Side-chain requirements for a minibinder against ribosomal RNA small subunit methyltransferase G

The site on ribosomal RNA small subunit methyltransferase G from Chryseobacterium posed a problem of mixed chemistry. Its surface, built largely from strands, placed aromatic and aliphatic side chains close to charged ones, so a binder had to cover nonpolar patches while accommodating groups that are costly to remove from water. All structures and binding outcomes described here were predicted by computation, and none came from an experiment.

Target sequence: MATFQTQQADNTFLYLKVIVRANSLLYSRTFITIYPGAVIITQSSPQASNGSIPPDKYSWYKLGRTANFVGKQLNIDTLLSHTENIEVTCSLVEDDDINTPFINHSNYHLNDIVNKIARLSIDII

Starting sequence of the 78-residue minibinder: GVLSLDAVKKLVKKMSTRDRIYFLSLLLLILVEKVKKDEDNDEDKEYEFEFKGKTYTITPKVLKEAIAYMNKKYVINQ

Structure prediction before any mutation:
Amino acid sequence: MATFQTQQADNTFLYLKVIVRANSLLYSRTFITIYPGAVIITQSSPQASNGSIPPDKYSWYKLGRTANFVGKQLNIDTLLSHTENIEVTCSLVEDDDINTPFINHSNYHLNDIVNKIARLSIDII
Amino acid sequence: GVLSLDAVKKLVKKMSTRDRIYFLSLLLLILVEKVKKDEDNDEDKEYEFEFKGKTYTITPKVLKEAIAYMNKKYVINQ
């Protein structure tokens, strides 16, 4: 069970970055839900990173005020058109939007792939 | 039979959030892997898929309408 320990929930925003690394052309799309709840968040066009060939694809989400997520489960589902030689990772970031670098962050691998969906659940504490 | 948009709306209304994501994912894969790669652009061509043990058939017209409907109704595009 993956967890994320918040440090300054009343004063920060929670961000998620999902990164898909592939050695070939890939369609991908990430869906994010917050349990309990029914809202699904996505981006239809992930961004290409610089410097790699083929470039990594990523999506960056401002989820909202960190305090709204404490005690909830963040569910990340990344659809992949193929799964061979694919790596899916994400970074969850707590940031007050004032200081650099980020105040608090953790990195995760989405290793549980079923039916072309890489899946991870993260309990927010 | 062949799914209509109204049949899709009725089906997805009863689904859990996780099932909606999976169903939308199947539709997206058909769109990008089959429909867009098919050179004849036949809007009446039938594509089959399986969801939770049941086989469904869908045309590109209804597929595109269903994807648009689900994105508007259930999804926030950030």

In the starting model, the binder's second helix lay across target Phe31, Ile40, Asp77 and Leu79. Its third helix reached target Arg29, and its C-terminal tail formed backbone hydrogen bonds with target Ile40 and Thr42. In each round, a script mutated the parent, meaning the best binder design up to that point.

Round 1. Phenylalanine in place of Leu28 was combined with tryptophan in place of Glu33, both in the second helix. Leu28 had rested against target Arg29 and Leu79, while Glu33 had only grazed target Ser81. The calculation strongly disfavored the pair, and the parent was kept. The variant could not be placed on the target with confidence. Two bulky rings may have kept the helix from seating, although neither could be blamed individually.

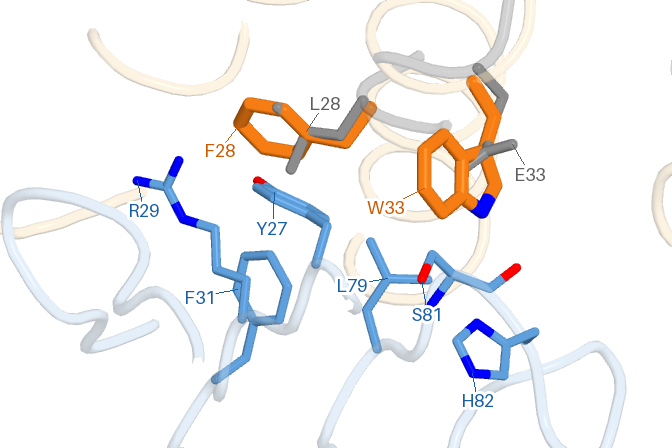
Phenylalanine in place of Leu28 and tryptophan in place of Glu33, with old side chains in gray, new ones in orange, and target residues including Arg29, Phe31, Leu79 and Ser81 in blue. Throughout, dashed lines are the polar contacts of just the one model drawn; the discussion ignores those that don't recur across predictions.

Round 2. The third helix received glutamate in place of Asn71, which had formed a hydrogen bond with target Arg29. By the model, this variant was more likely to bind, and it became the parent. Glu71 made a salt bridge with the same arginine, while binder Arg18 lost its packing against target Asp77. The gain probably came from giving the positively charged arginine a partner of opposite charge.

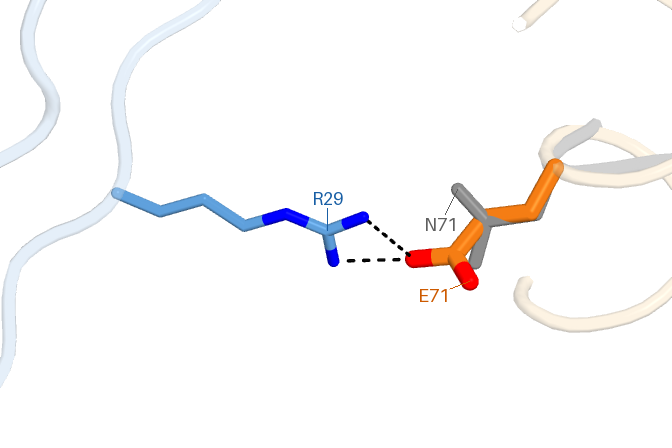
Glutamate in place of Asn71, shown with target Arg29.

Round 3. Valine in place of Ile21 and threonine in place of Tyr22 were introduced together in the second helix. Ile21 had contacted target Phe31, Ile40 and Asp77, and Tyr22 had lain against target Asn115 and Ile117. The pair was favored by the calculation, and both mutations were carried forward. Val21 kept the same partners, and Thr22 formed a hydrogen bond with target Arg119. Binder Thr17 gained contacts with target Gly37 and Ala38, as did binder Ser25 with target Ile117, though packing against target Ser81 and Val39 was lost. Smaller side chains may have let the helix settle more closely, but their contributions were not separated.

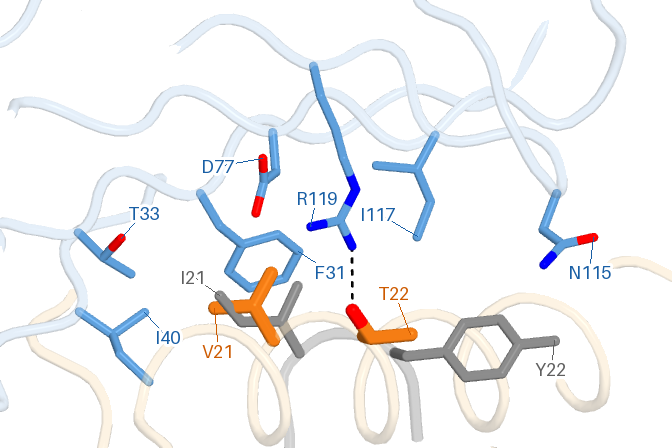
Valine in place of Ile21 and threonine in place of Tyr22, with target residues including Phe31, Ile40, Asp77, Ile117 and Arg119.

Round 4. Valine was tried in place of Leu63, a third-helix residue with no lasting target contact. Predicted binding was essentially unchanged, and the parent was retained. Val63 also stayed clear of the target, which probably explained why the shorter side chain mattered little.

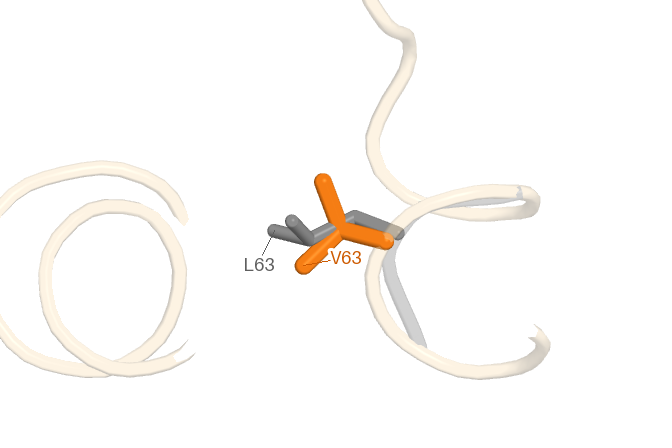
Valine in place of Leu63, with no target residue near enough to be drawn.

Round 5. This variant carried asparagine in place of Ser25 in the second helix and tyrosine in place of Asn77 in the tail. Ser25 had sat against target Leu79 and Ile117, and Asn77 had hydrogen-bonded to target Ser44. Binding became far less likely by the model, so both mutations were dropped. Asn25 kept the serine's partners and added target Phe31, Tyr77 traded the hydrogen bond for contact with target Thr42, and binder Arg18 came up against target Arg119. A larger polar group among nonpolar residues, the lost hydrogen bond or the closeness of two positive charges could each have contributed.

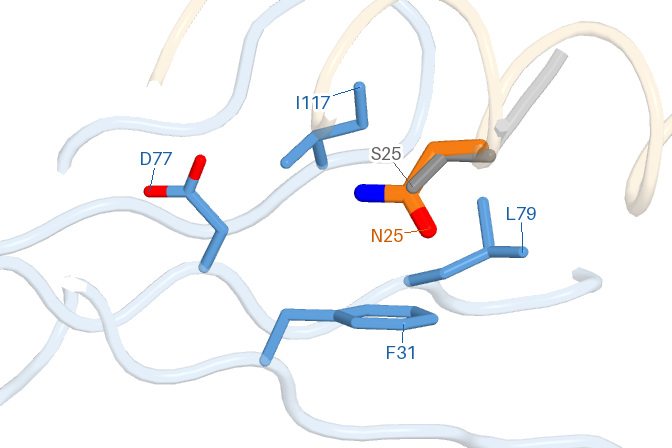
Asparagine in place of Ser25, shown with target Phe31, Asp77, Leu79 and Ile117.

Round 6. Isoleucine in place of Val21 was paired with tryptophan in place of Ile76 in the tail. Val21 had touched target Phe31, Ile40 and Asp77, while the Ile76 backbone had hydrogen-bonded to target Ile40 and Thr42. The calculation disfavored the combination, and it was not adopted. Both positions kept those interactions, and Trp76 also reached target Ile41. However, binder Thr17 lost its hydrogen bond to target Gly37, and binder Leu28 parted from target Phe31. Added bulk may have shifted the helix, but either mutation could have been responsible.

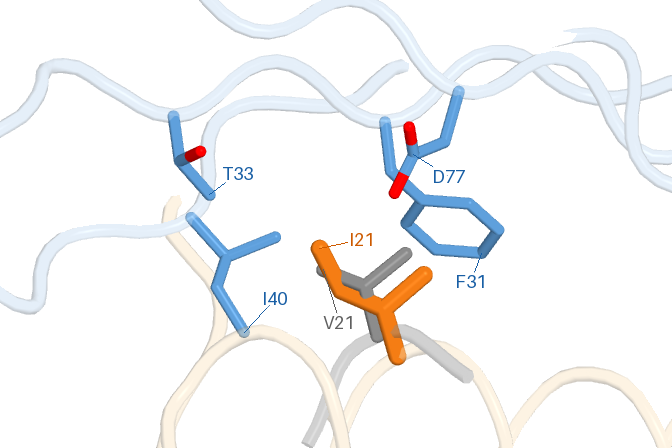
Isoleucine in place of Val21, shown with target Phe31, Thr33, Ile40 and Asp77.

Round 7. Asparagine was introduced in place of Asp42, a loop residue that had no steady partner on the target. The calculation showed no real preference, leaving the parent in place. Asn42 found no partner either, suggesting that the negative charge here had little bearing on the interface.

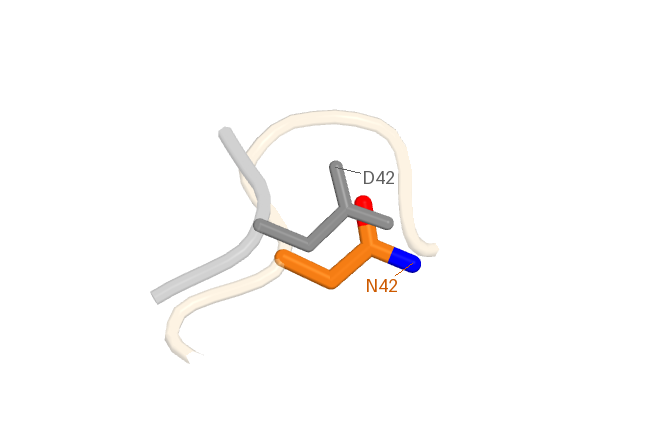
Asparagine in place of Asp42, with no target residue within drawing range.

Round 8. Alanine was tested in place of Val21, whose side chain had met target Phe31, Ile40 and Asp77. The model rated this variant less likely to bind, and valine was kept. Ala21 still touched target Phe31 and Ile40 but no longer reached Asp77. Among several other shifts, binder Thr22 lost its hydrogen bond to target Arg119, and binder Tyr74 gained a backbone hydrogen bond with target Ile40. A methyl group was probably too small to fill this space and hold the neighboring residues in position.

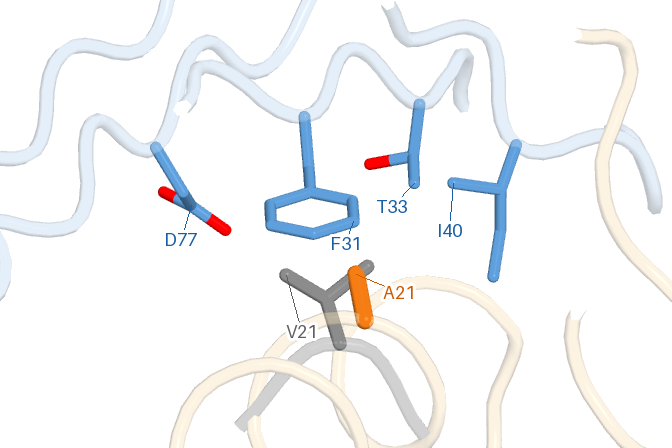
Alanine in place of Val21, beside target Phe31, Thr33, Ile40 and Asp77.

Round 9. The mutation was tyrosine in place of Glu71, the salt-bridge partner of target Arg29. It was disfavored by the calculation and discarded. Tyr71 hydrogen-bonded to the arginine and leaned on target Phe31, while binder Asn77 lost its hydrogen bond to target Ser44. Since asparagine and tyrosine both offered neutral hydrogen bonds and both trailed glutamate, negative charge appeared to be the useful property here.

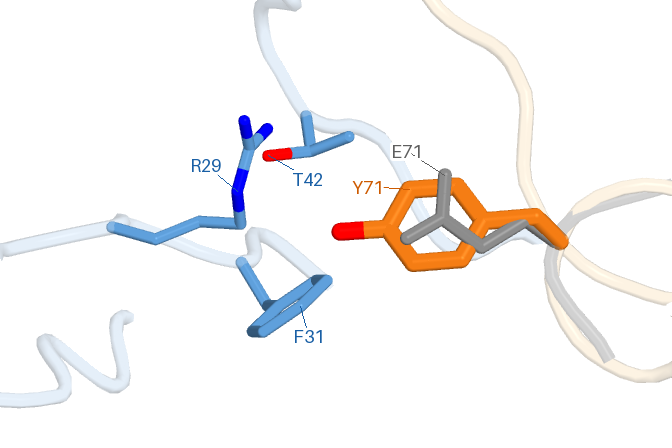
Tyrosine in place of Glu71, shown with target Arg29, Phe31 and Thr42.

Round 10. Glutamate was put in place of Tyr74, which had only brushed target Ala38 and Ile40 from the end of the third helix. The variant was much less likely to bind, by the model, and the parent stood. Glu74 retained a marginal contact with target Ile40. These slight contacts did not explain so large an effect. The ring may have supported the binder's own structure, or a charge may have been poorly tolerated beside a nonpolar patch.

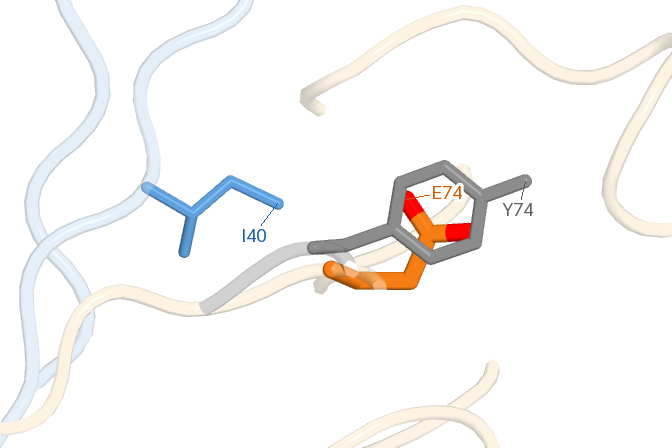
Glutamate in place of Tyr74, shown with target Ile40.

Round 11. The second helix received alanine in place of Thr17. The threonine had fitted against target Thr33, Ala38 and Ile40 and hydrogen-bonded to the backbone of target Gly37. The calculation favored the mutation, and this variant became the parent. Ala17 preserved the packing without the hydrogen bond. A small nonpolar side chain may have spared the cost of burying a hydroxyl group, and alanine also generally suits a helix better than threonine does.

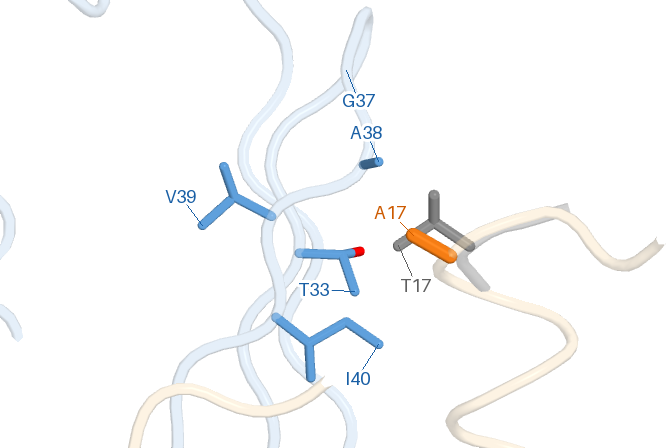
Alanine in place of Thr17, shown with target Thr33, Gly37, Ala38, Val39 and Ile40.

Round 12. Lysine was tried in place of Leu29, a second-helix residue that had lain against target Leu79 and Lys116. Modelled binding became less likely, so leucine stayed. Lys29 lost both contacts and only skimmed target Asn115. Its charged tip was probably a poor match for the target's leucine and may have been repelled by the target's lysine.

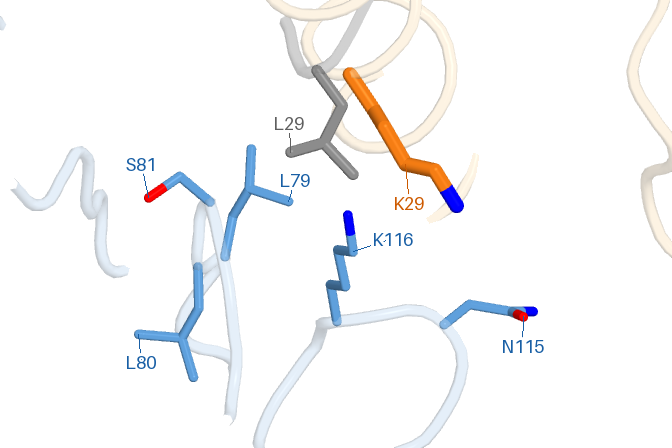
Lysine in place of Leu29, with target residues including Leu79, Asn115 and Lys116.

Round 13. Arginine went in place of Pro60, a third-helix residue without a persistent target contact. The variant was about as likely to bind as the parent, by the model, and was not carried forward. Arg60 did not engage the target despite its length and charge.

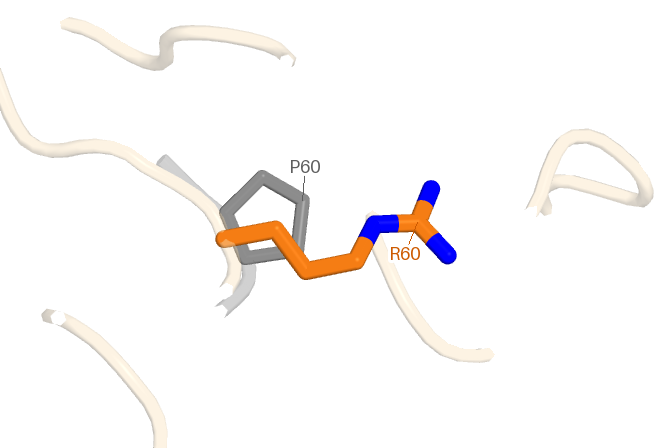
Arginine in place of Pro60, with no target residue close enough to appear.

Round 14. In the first helix, aspartate was tested in place of Ala7, which had lain outside the interface. The calculation neither favored nor disfavored it, and the parent was kept. Asp7 made no stable target contact, so its charge presumably had little to act on.

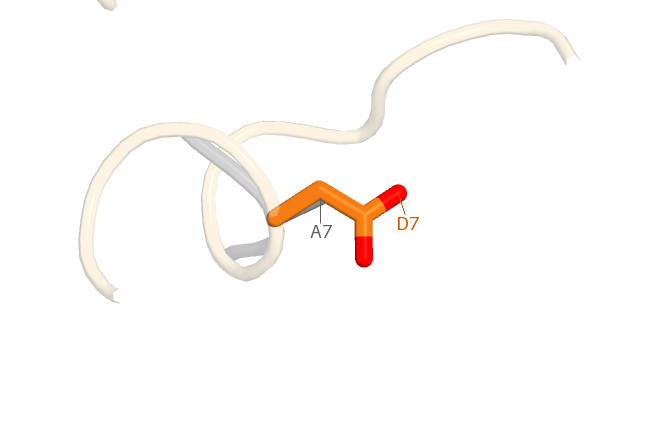
Aspartate in place of Ala7, too far from the target for any of its residues to be drawn.

Round 15. Glycine was introduced in place of Lys14, another first-helix residue lacking a regular target partner. The prediction hardly moved, and lysine was retained. Gly14 likewise had no partner, and the interface seemed insensitive to the lost charge and any added flexibility.

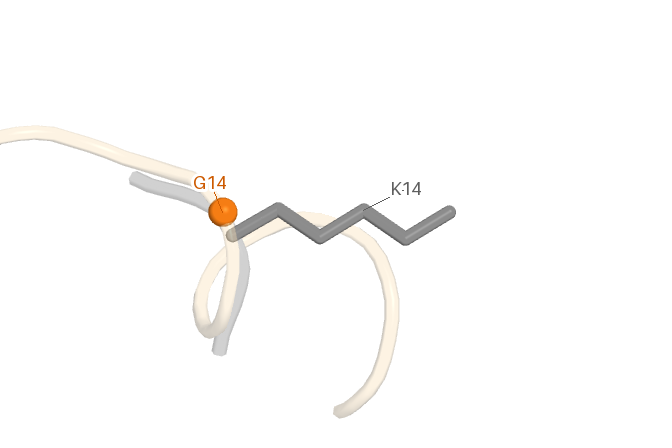
Glycine in place of Lys14, with no target residue near enough to show.

Round 16. Isoleucine was put in place of Val35, a second-helix residue that had made no sustained contact with the target. Computed binding remained about level, and the parent was unchanged. Ile35 also lay off the interface, where an extra carbon probably had nothing to add.

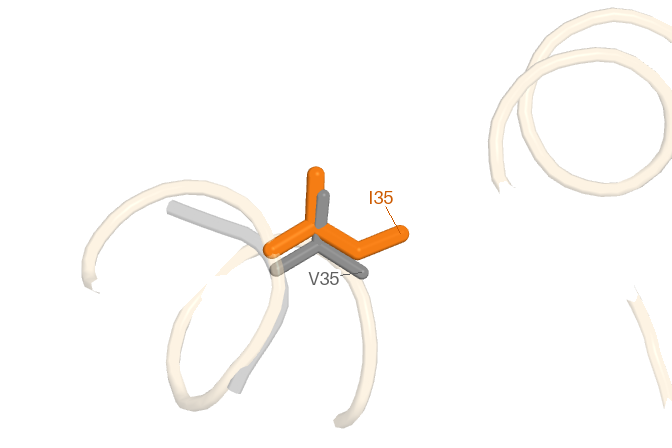
Isoleucine in place of Val35, with no target residue in drawing range.

The best design overall was the one from round 11. It carried alanine in place of Thr17, valine in place of Ile21, threonine in place of Tyr22 and glutamate in place of Asn71. The calculation strongly favored it over the starting design, and its interface was predicted with confidence.

Final sequence: GVLSLDAVKKLVKKMSARDRVTFLSLLLLILVEKVKKDEDNDEDKEYEFEFKGKTYTITPKVLKEAIAYMEKKYVINQ

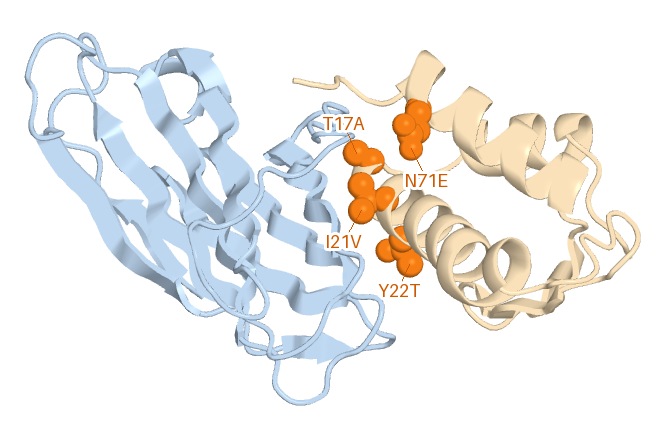
The whole final complex, with the target in pale blue, the binder in pale orange and the side chains that differ from the start as orange spheres.

Taken together, the predictions favored a helix that presented compact side chains to target Phe31, Ile40, Leu79 and Ile117. On the binder, this meant alanine at position 17, valine at 21, serine at 25 and leucines at 24, 28 and 29. Single mutations supported the choices at 17 and 29 and showed valine to be preferred over alanine at 21. Positions 25 and 28 were changed only alongside other mutations, and 24 was never varied.

Around this nonpolar center, the predictions favored complementary polar groups, most clearly a negative charge at binder position 71 facing target Arg29. The final model also paired binder Arg18 with target Asp77, binder Thr22 with target Arg119 and binder Glu33 with target Lys116, while the tail bonded to the backbone of target Ile40 and Thr42. None of those pairings was tested in isolation. Binder Tyr74 was worth keeping despite its slight contact, whereas the mutations away from the interface offered no predicted gain. The changes to avoid, by the model, were lysine at 29, glutamate at 74, a neutral residue at 71 and an undersized one at 21. With less certainty about which mutation was at fault, the same applied to the paired enlargements at 28 and 33, at 25 and 77, and at 21 and 76.